# Fitting a nanobody to the mixed surface of YaaA

Acidic side chains are costly to take out of water, whereas nonpolar ones favor burial. The site considered here, on the S4 domain-containing protein YaaA from Lactobacillales, interleaves both kinds across strands and loops, so a binder had to cover one while accommodating the other. All structures and changes in binding came from prediction, with nothing measured.

Target sequence: MEEPVIVYNDQPFITVGQLLKEEGIIPTGGAAKWFLSENEVFVNGEQDQRRGRKLYTDDFVEVPGFGSYVIKDK

Starting nanobody: QVQLVEYGGGSVQAGGYLRLSCVASGSISSLVLNGWYRQAPGKERELVASIIFDGSTKYADSVKGRFTISRDNAKNTVYLQMNSLKPEDTAVYYCAAIPYSGFGVQYWGQGTQVTVSS

Backbone model:
Amino acid sequence: MEEPVIVYNDQPFITVGQLLKEEGIIPTGGAAKWFLSENEVFVNGEQDQRRGRKLYTDDFVEVPGFGSYVIKDK
Amino acid sequence: QVQLVEYGGGSVQAGGYLRLSCVASGSISSLVLNGWYRQAPGKERELVASIIFDGSTKYADSVKGRFTISRDNAKNTVYLQMNSLKPEDTAVYYCAAIPYSGFGVQYWGQGTQVTVSS
């Protein structure tokens, strides 16, 4: 298992949908609803399928089949 | 397979202190996240504190400034120092872990009761 990818954020938060787009998992934000209907996402170890879920510094996100991510300030 | 065992629960007066320990049956370096969760009667289980692979910590707003999570790799133990305890901290506290090799919390302890009386 690879180390989690560090995702730097300079905004108050980043949403799950934005993370998926920024990490290249989906091509556009519009694809987030479809992606989440087909794929599980975990935030801090608990499943959360909301594309608008807000992610803050040190939140740990897992996207099975793609990777794990940790949010850091930039 | 990792087994987690909690220690240190009990009854204390409001304003008191407790330290919970979570001893793992394997190296905690195989775990990407260690956490403490709690469940009060009639409420959903909530994350209290977590420590991730790089040592970064995260706390629920309700415990910030009062609780501290830490990790001792030599003892395969994760701690929760609970200061300035309030009756609303009364709950069953669970140690939890996410391994590098899985997704979501894969390991839970059996839980330890913390009761804070006014």
């Amino acid at each position: 298992m690879e180390e989690p990818v560090i995702v730097y954020n300079d905004q108050p938060f980043i949403t799950v949908g934005q993370l998926l787009k920024e990490e290249g998992i989906i091509p556009t934000g519009g694809a987030a609803k479809w992606f989440l209907s087909e794929n599980e996402v975990f935030v801090n170890g608990e499943q959360d399928q909301r594309r608008g879920r807000k992610l803050y510094t040190d939140d740990f996100v897992e996207v099975p089949g793609f990777g794990s991510y940790v949010i850091k300030d930039k | 397979q990792v087994q987690l065992v909690e220690y240190g629960g009990g009854s204390v007066q409001a304003g008191g202190y407790l330290r919970l320990s979570c001893v793992a049956s394997g190296s905690i370096s195989s775990l990407v996240l260690n956490g403490w969760y709690r469940q009060a009667p009639g409420k959903e289980r909530e994350l209290v504190a977590s420590i991730i692979f790089d040592g970064s910590t995260k706390y629920a707003d309700s415990v910030k400034g009062r609780f501290t999570i830490s990790r001792d790799n030599a003892k395969n133990t994760v701690y929760l120092q609970m200061n300035s305890l309030k009756p609303e901290d009364t709950a069953v506290y669970y140690c939890a872990a996410i391994p590098y090799s899985g997704f979501g919390v894969q390991y839970w302890g059996q839980g330890t009761q913390v009761t804070v009386s006014s």

Residues are numbered sequentially along each chain, without an antibody numbering scheme. Each round modified the parent, meaning the best design up to that point.

## The CDR3 backbone and CDR2

In round 1, V to P at position 105 was predicted to weaken binding severely. The binder's V105 had rested against target G45 and shared a hydrogen bond with it, backbone to backbone. Proline lacks an amide hydrogen and restricts the chain, either of which might explain why the variant could not be placed reliably. The parent was retained.

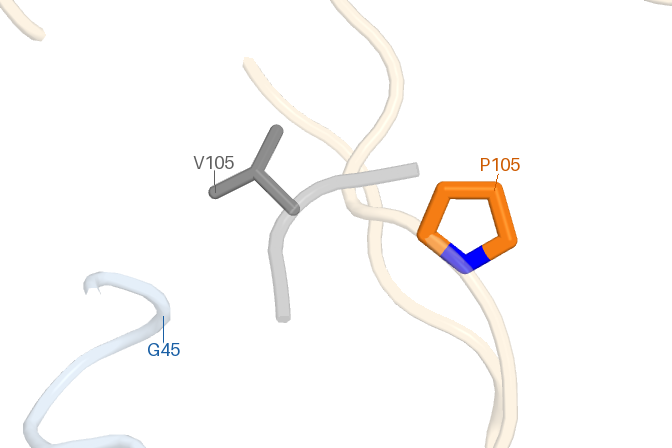
V to P at position 105, overlaid on the parent's pose near target G45, with the old side chain gray, the new one orange and target residues blue. Dashes in these pictures mark polar contacts in a single prediction; the text goes by what most predictions agree on, which may be fewer bonds.

Round 2 introduced I to L at position 52, which outperformed the parent in silico and was carried forward. Isoleucine had packed against target V70, and leucine reached D58 and F60 as well. Moving the branch one carbon outward probably suited this surface better. Elsewhere, binder Y37 gained contact with target E46, while binder I98 lost target E62.

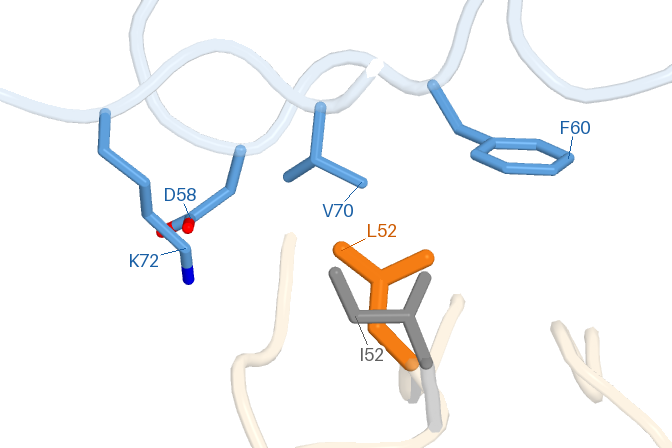
I to L at position 52, with target D58, F60, V70 and K72.

## The CDR2 and CDR3 contacts

Round 3 combined D to G at position 54, Y to F at position 100 and G to S at position 104. The set was computed to be highly unfavorable and was dropped. In the parent, these residues had respectively formed a salt bridge with target K72, packed on M1 and made a backbone hydrogen bond to E62. The variant had no dependable binding geometry, and no single substitution could be blamed.

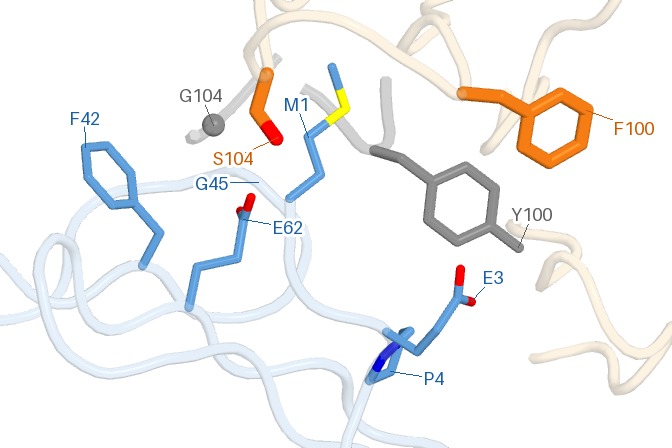
Y to F at position 100 and G to S at position 104, overlaid on the parent's pose near target M1, P4 and E62.

F to I at position 53, in round 4, was predicted to impair binding greatly. The binder's phenylalanine had lain against target P4, and with isoleucine the complex became uncertain. Proline rings pack well on aromatic faces, which a branched aliphatic group may have been unable to mimic.

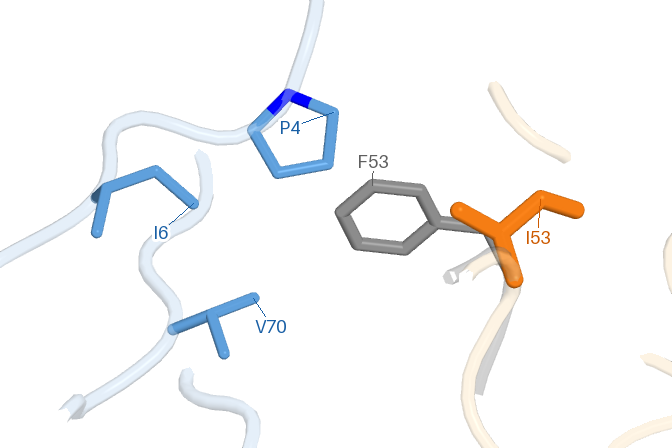
F to I at position 53, superimposed on the parent's pose beside target P4, I6 and V70.

Round 5 tried Y to L at position 100, and the variant underperformed badly in silico. Tyrosine had covered target M1, whereas the leucine variant found no convincing placement. Hydrophobicity alone seemed insufficient at the target's N-terminus. Neither this substitution nor the previous one was kept.

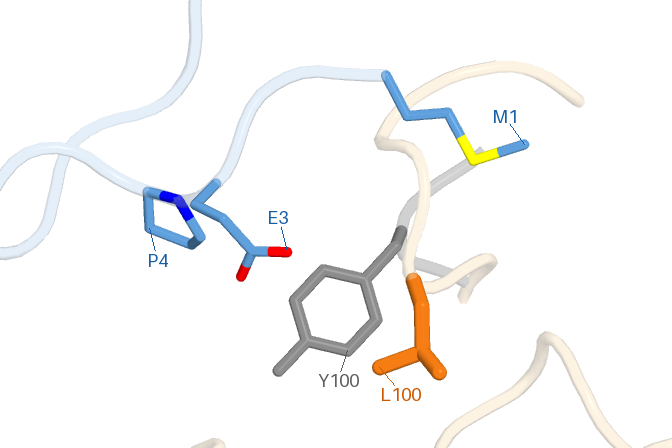
Y to L at position 100, overlaid on the parent's pose near target M1, E3 and P4.

In round 6, L to I at position 52, K to S at position 58 and F to R at position 103 were together predicted to diminish binding sharply. Besides reversing round 2, they removed binder K58, which had formed a salt bridge with target D59 and a hydrogen bond to the target's T57 backbone. They also put a charge where a ring had packed on target F42, E62 and P64. No trustworthy complex emerged to separate these effects, and the parent stood.

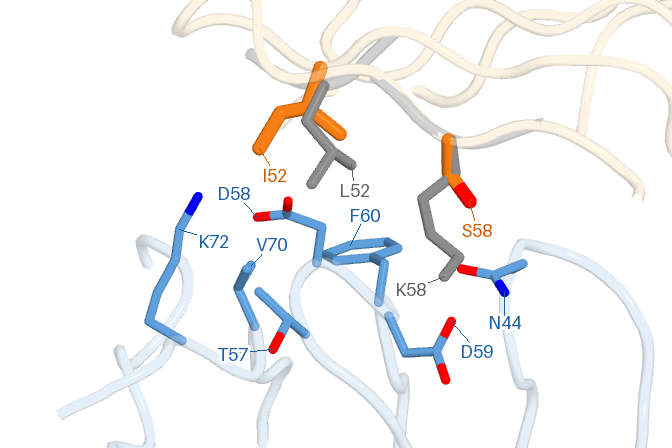
K to S at position 58 and L to I at position 52, superimposed on the parent's pose near target T57, D58, D59, F60 and V70.

G to Y at position 104, in round 7, was computed to be strongly unfavorable. The binder's glycine had hydrogen-bonded through its backbone to target E62. The variant's docking was unresolved, perhaps because this close approach left little room for a ring.

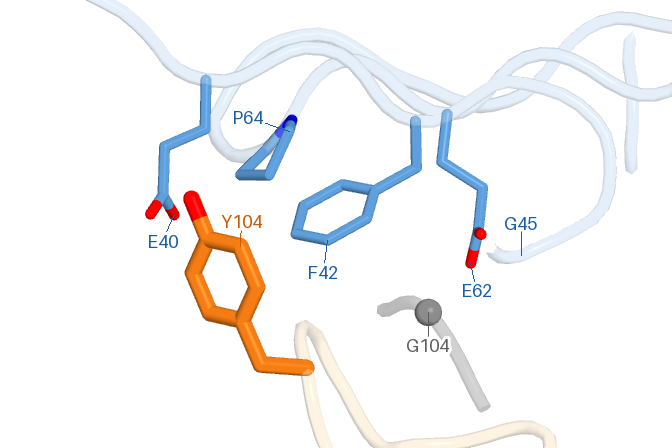
G to Y at position 104, overlaid on the parent's pose near target F42, E62 and P64.

Round 8 tested G to Q at position 104, which also fell far short of the parent in silico. Even this flexible, polar side chain gave no reliable model, suggesting that the bond to target E62 depended on glycine's small size or backbone freedom. Glycine stayed.

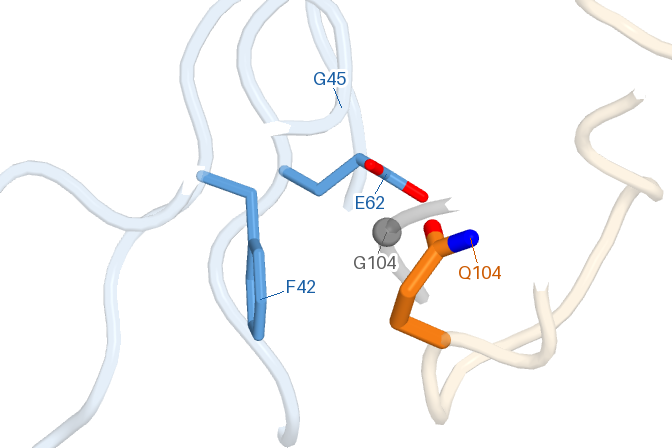
G to Q at position 104, superimposed on the parent's pose beside target F42, G45 and E62.

## Around the target's two termini

In round 9, F to W at position 53 was predicted to strengthen binding, giving a new parent. Tryptophan kept the contact with target P4 and added E3 and V70, although binder L52 lost target F60. Taken with the isoleucine result, this suggested that the position rewarded a broad aromatic face.

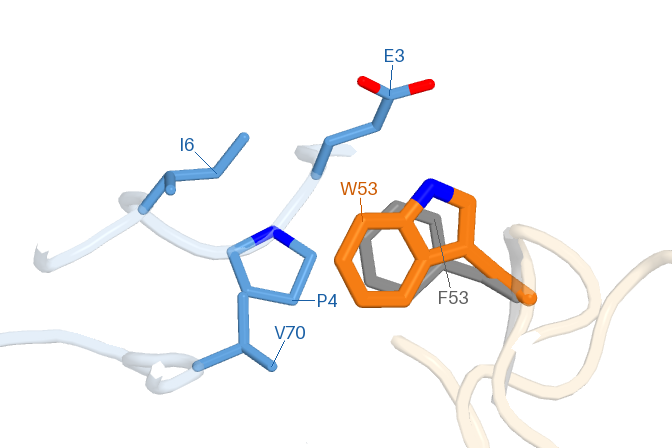
F to W at position 53, with target E3, P4, I6 and V70.

Round 10 made Y to F at position 100 on its own. Predicted binding was essentially unchanged, and the parent remained. Tyrosine had by then packed on target M1 and E2, while phenylalanine sat against E3. Since leucine had fared so poorly, the ring appeared to matter more than the hydroxyl.

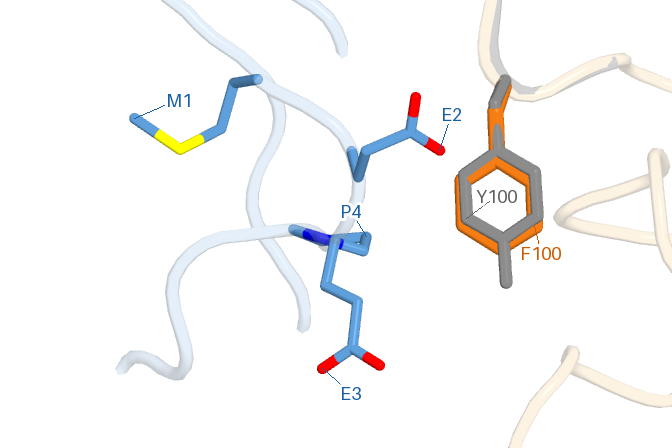
Y to F at position 100, with target M1, E2, E3 and P4.

D to N at position 54, in round 11, was predicted to weaken binding and was discarded. Aspartate had formed a salt bridge with target K72, which the similarly sized but neutral asparagine only grazed. The lost charge was the likeliest cause, though packing also shifted around binder L52, W53 and I98.

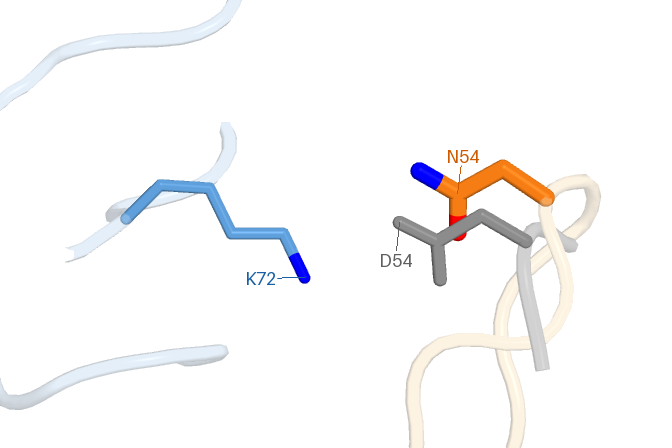
D to N at position 54, with target K72.

## The interface margins and neighboring positions

Round 12 brought G to L at position 102, which was predicted to boost binding and was adopted. Neither residue did more than brush target E62, so any benefit was probably indirect, perhaps through the shape of CDR3. Binder I98 gained target N44, and binder F103 gained G67. However, framework Y37 lost its contacts with target N44 and E46, and framework R45 lost a salt bridge to E46.

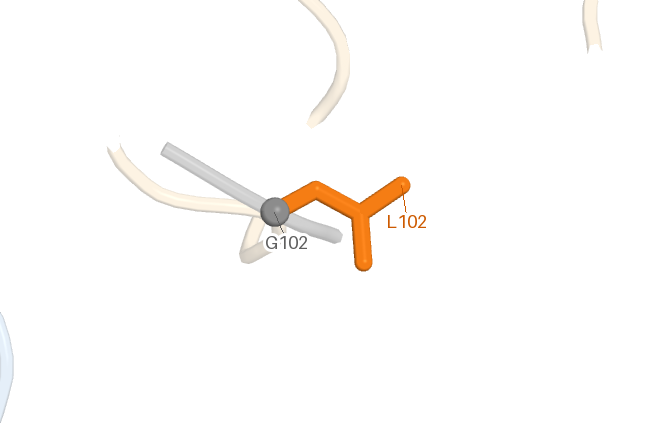
G to L at position 102, with no target residue near enough to be drawn.

Round 13 combined T to R at position 57, Y to F at position 100 and Q to T at position 106. The variant outperformed the parent in silico and replaced it. Position 57 remained at the fringe of target D58, and the ring at 100 moved from target E2 to M1 and E3. Where glutamine had only skirted target N44 and G45, threonine packed on G45 and hydrogen-bonded to its backbone. The framework contacts lost in round 12 returned, while binder F103 left target E62. The new hydrogen bond was a plausible contributor, but the gain could be assigned only to the set.

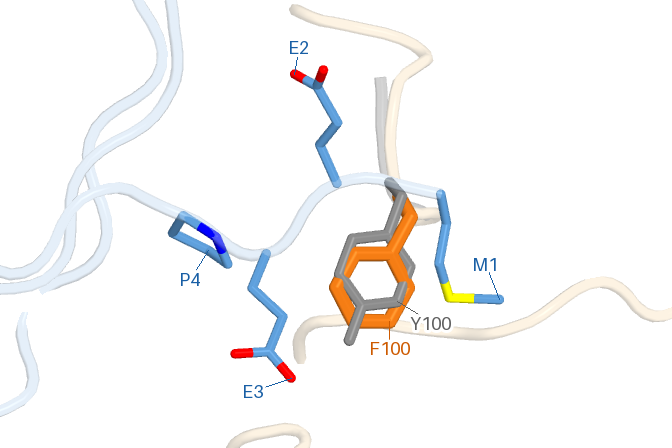
Y to F at position 100, one of this round's substitutions, with target M1, E2, E3 and P4.

In round 14, L to M at position 52 was computed to be very unfavorable, so leucine stayed. In this parent, leucine packed only on target D58. Methionine touched both D58 and V70, and binder K58 gained a hydrogen bond to the backbone of target T57. These added contacts did not explain the result.

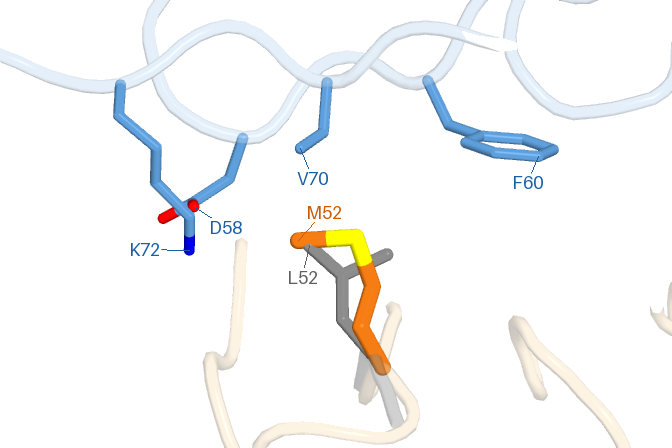
L to M at position 52, with target D58, F60, V70 and K72.

L to F at position 31, in round 15, was predicted to improve binding and entered the parent. Neither side chain at this CDR1 position touched the target consistently, leaving the gain without a direct explanation.

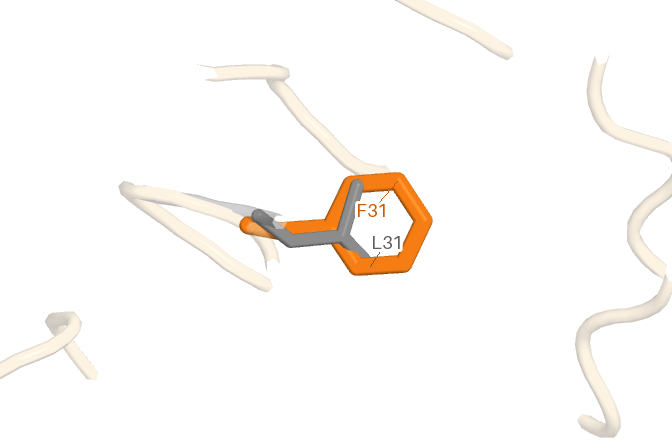
L to F at position 31, with no target residue close enough to appear.

Round 16 tried G to N at position 104, which underperformed in silico and was not kept. Asparagine packed against target F42, E62 and P64, but the backbone hydrogen bond to E62 disappeared, as did the contact of binder I98 with target N44. The added packing apparently did not make up for what glycine had allowed.

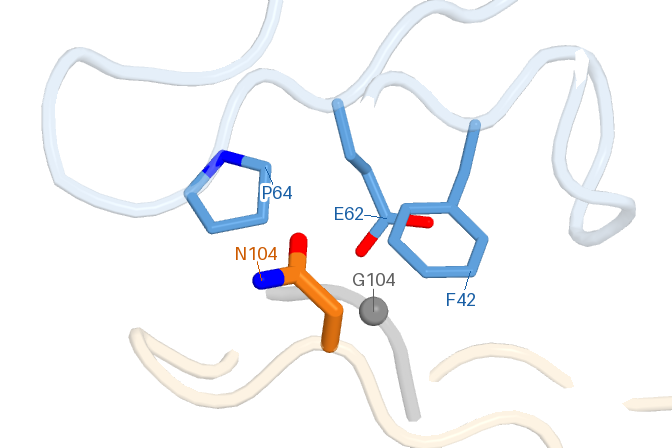
G to N at position 104, with target F42, E62 and P64.

## The whole interface

The best design was the parent from round 15, which far outperformed the starting nanobody in silico and had a confidently modelled interface. It carried F31, L52, W53, R57, F100, L102 and T106.

Final nanobody: QVQLVEYGGGSVQAGGYLRLSCVASGSISSFVLNGWYRQAPGKERELVASILWDGSRKYADSVKGRFTISRDNAKNTVYLQMNSLKPEDTAVYYCAAIPFSLFGVTYWGQGTQVTVSS

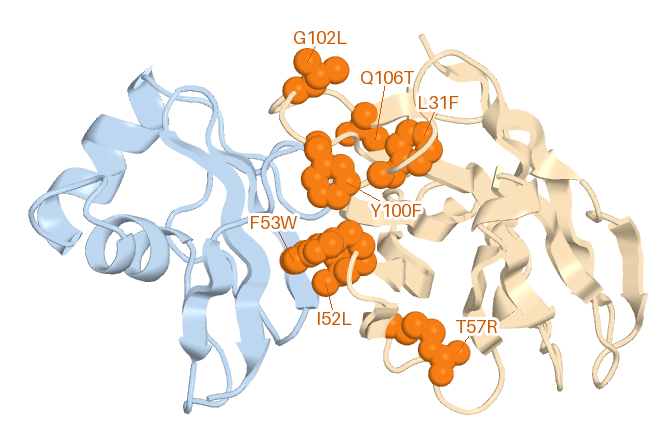
The final complex, with the target pale blue, the binder pale orange and side chains that differ from the start as orange spheres.

The predictions favored aromatic rings against the target's N-terminal loop: tryptophan at binder position 53, over E3, P4 and V70, and phenylalanine or tyrosine at 100. They preferred leucine at 52, beside target D58, and a negative charge at 54, opposite target K72. Along CDR3, they favored backbone hydrogen bonding, with glycine at 104 meeting target E62 and threonine at 106, tested only in combination, meeting G45. F31 and L102 were also preferred, despite making little or no contact.

Other parts of the modelled interface were never varied alone. Binder V32, L33 and I98 covered target F60, and binder F103 lay on P64, G67 and S68. Binder K58 paired with target D59, while framework Y37 and R45 engaged target N44 and E46.

The predictions disfavored proline at 105, every tested replacement for glycine at 104, the aliphatic side chains tried at 53 and 100, methionine at 52 and loss of the charge at 54.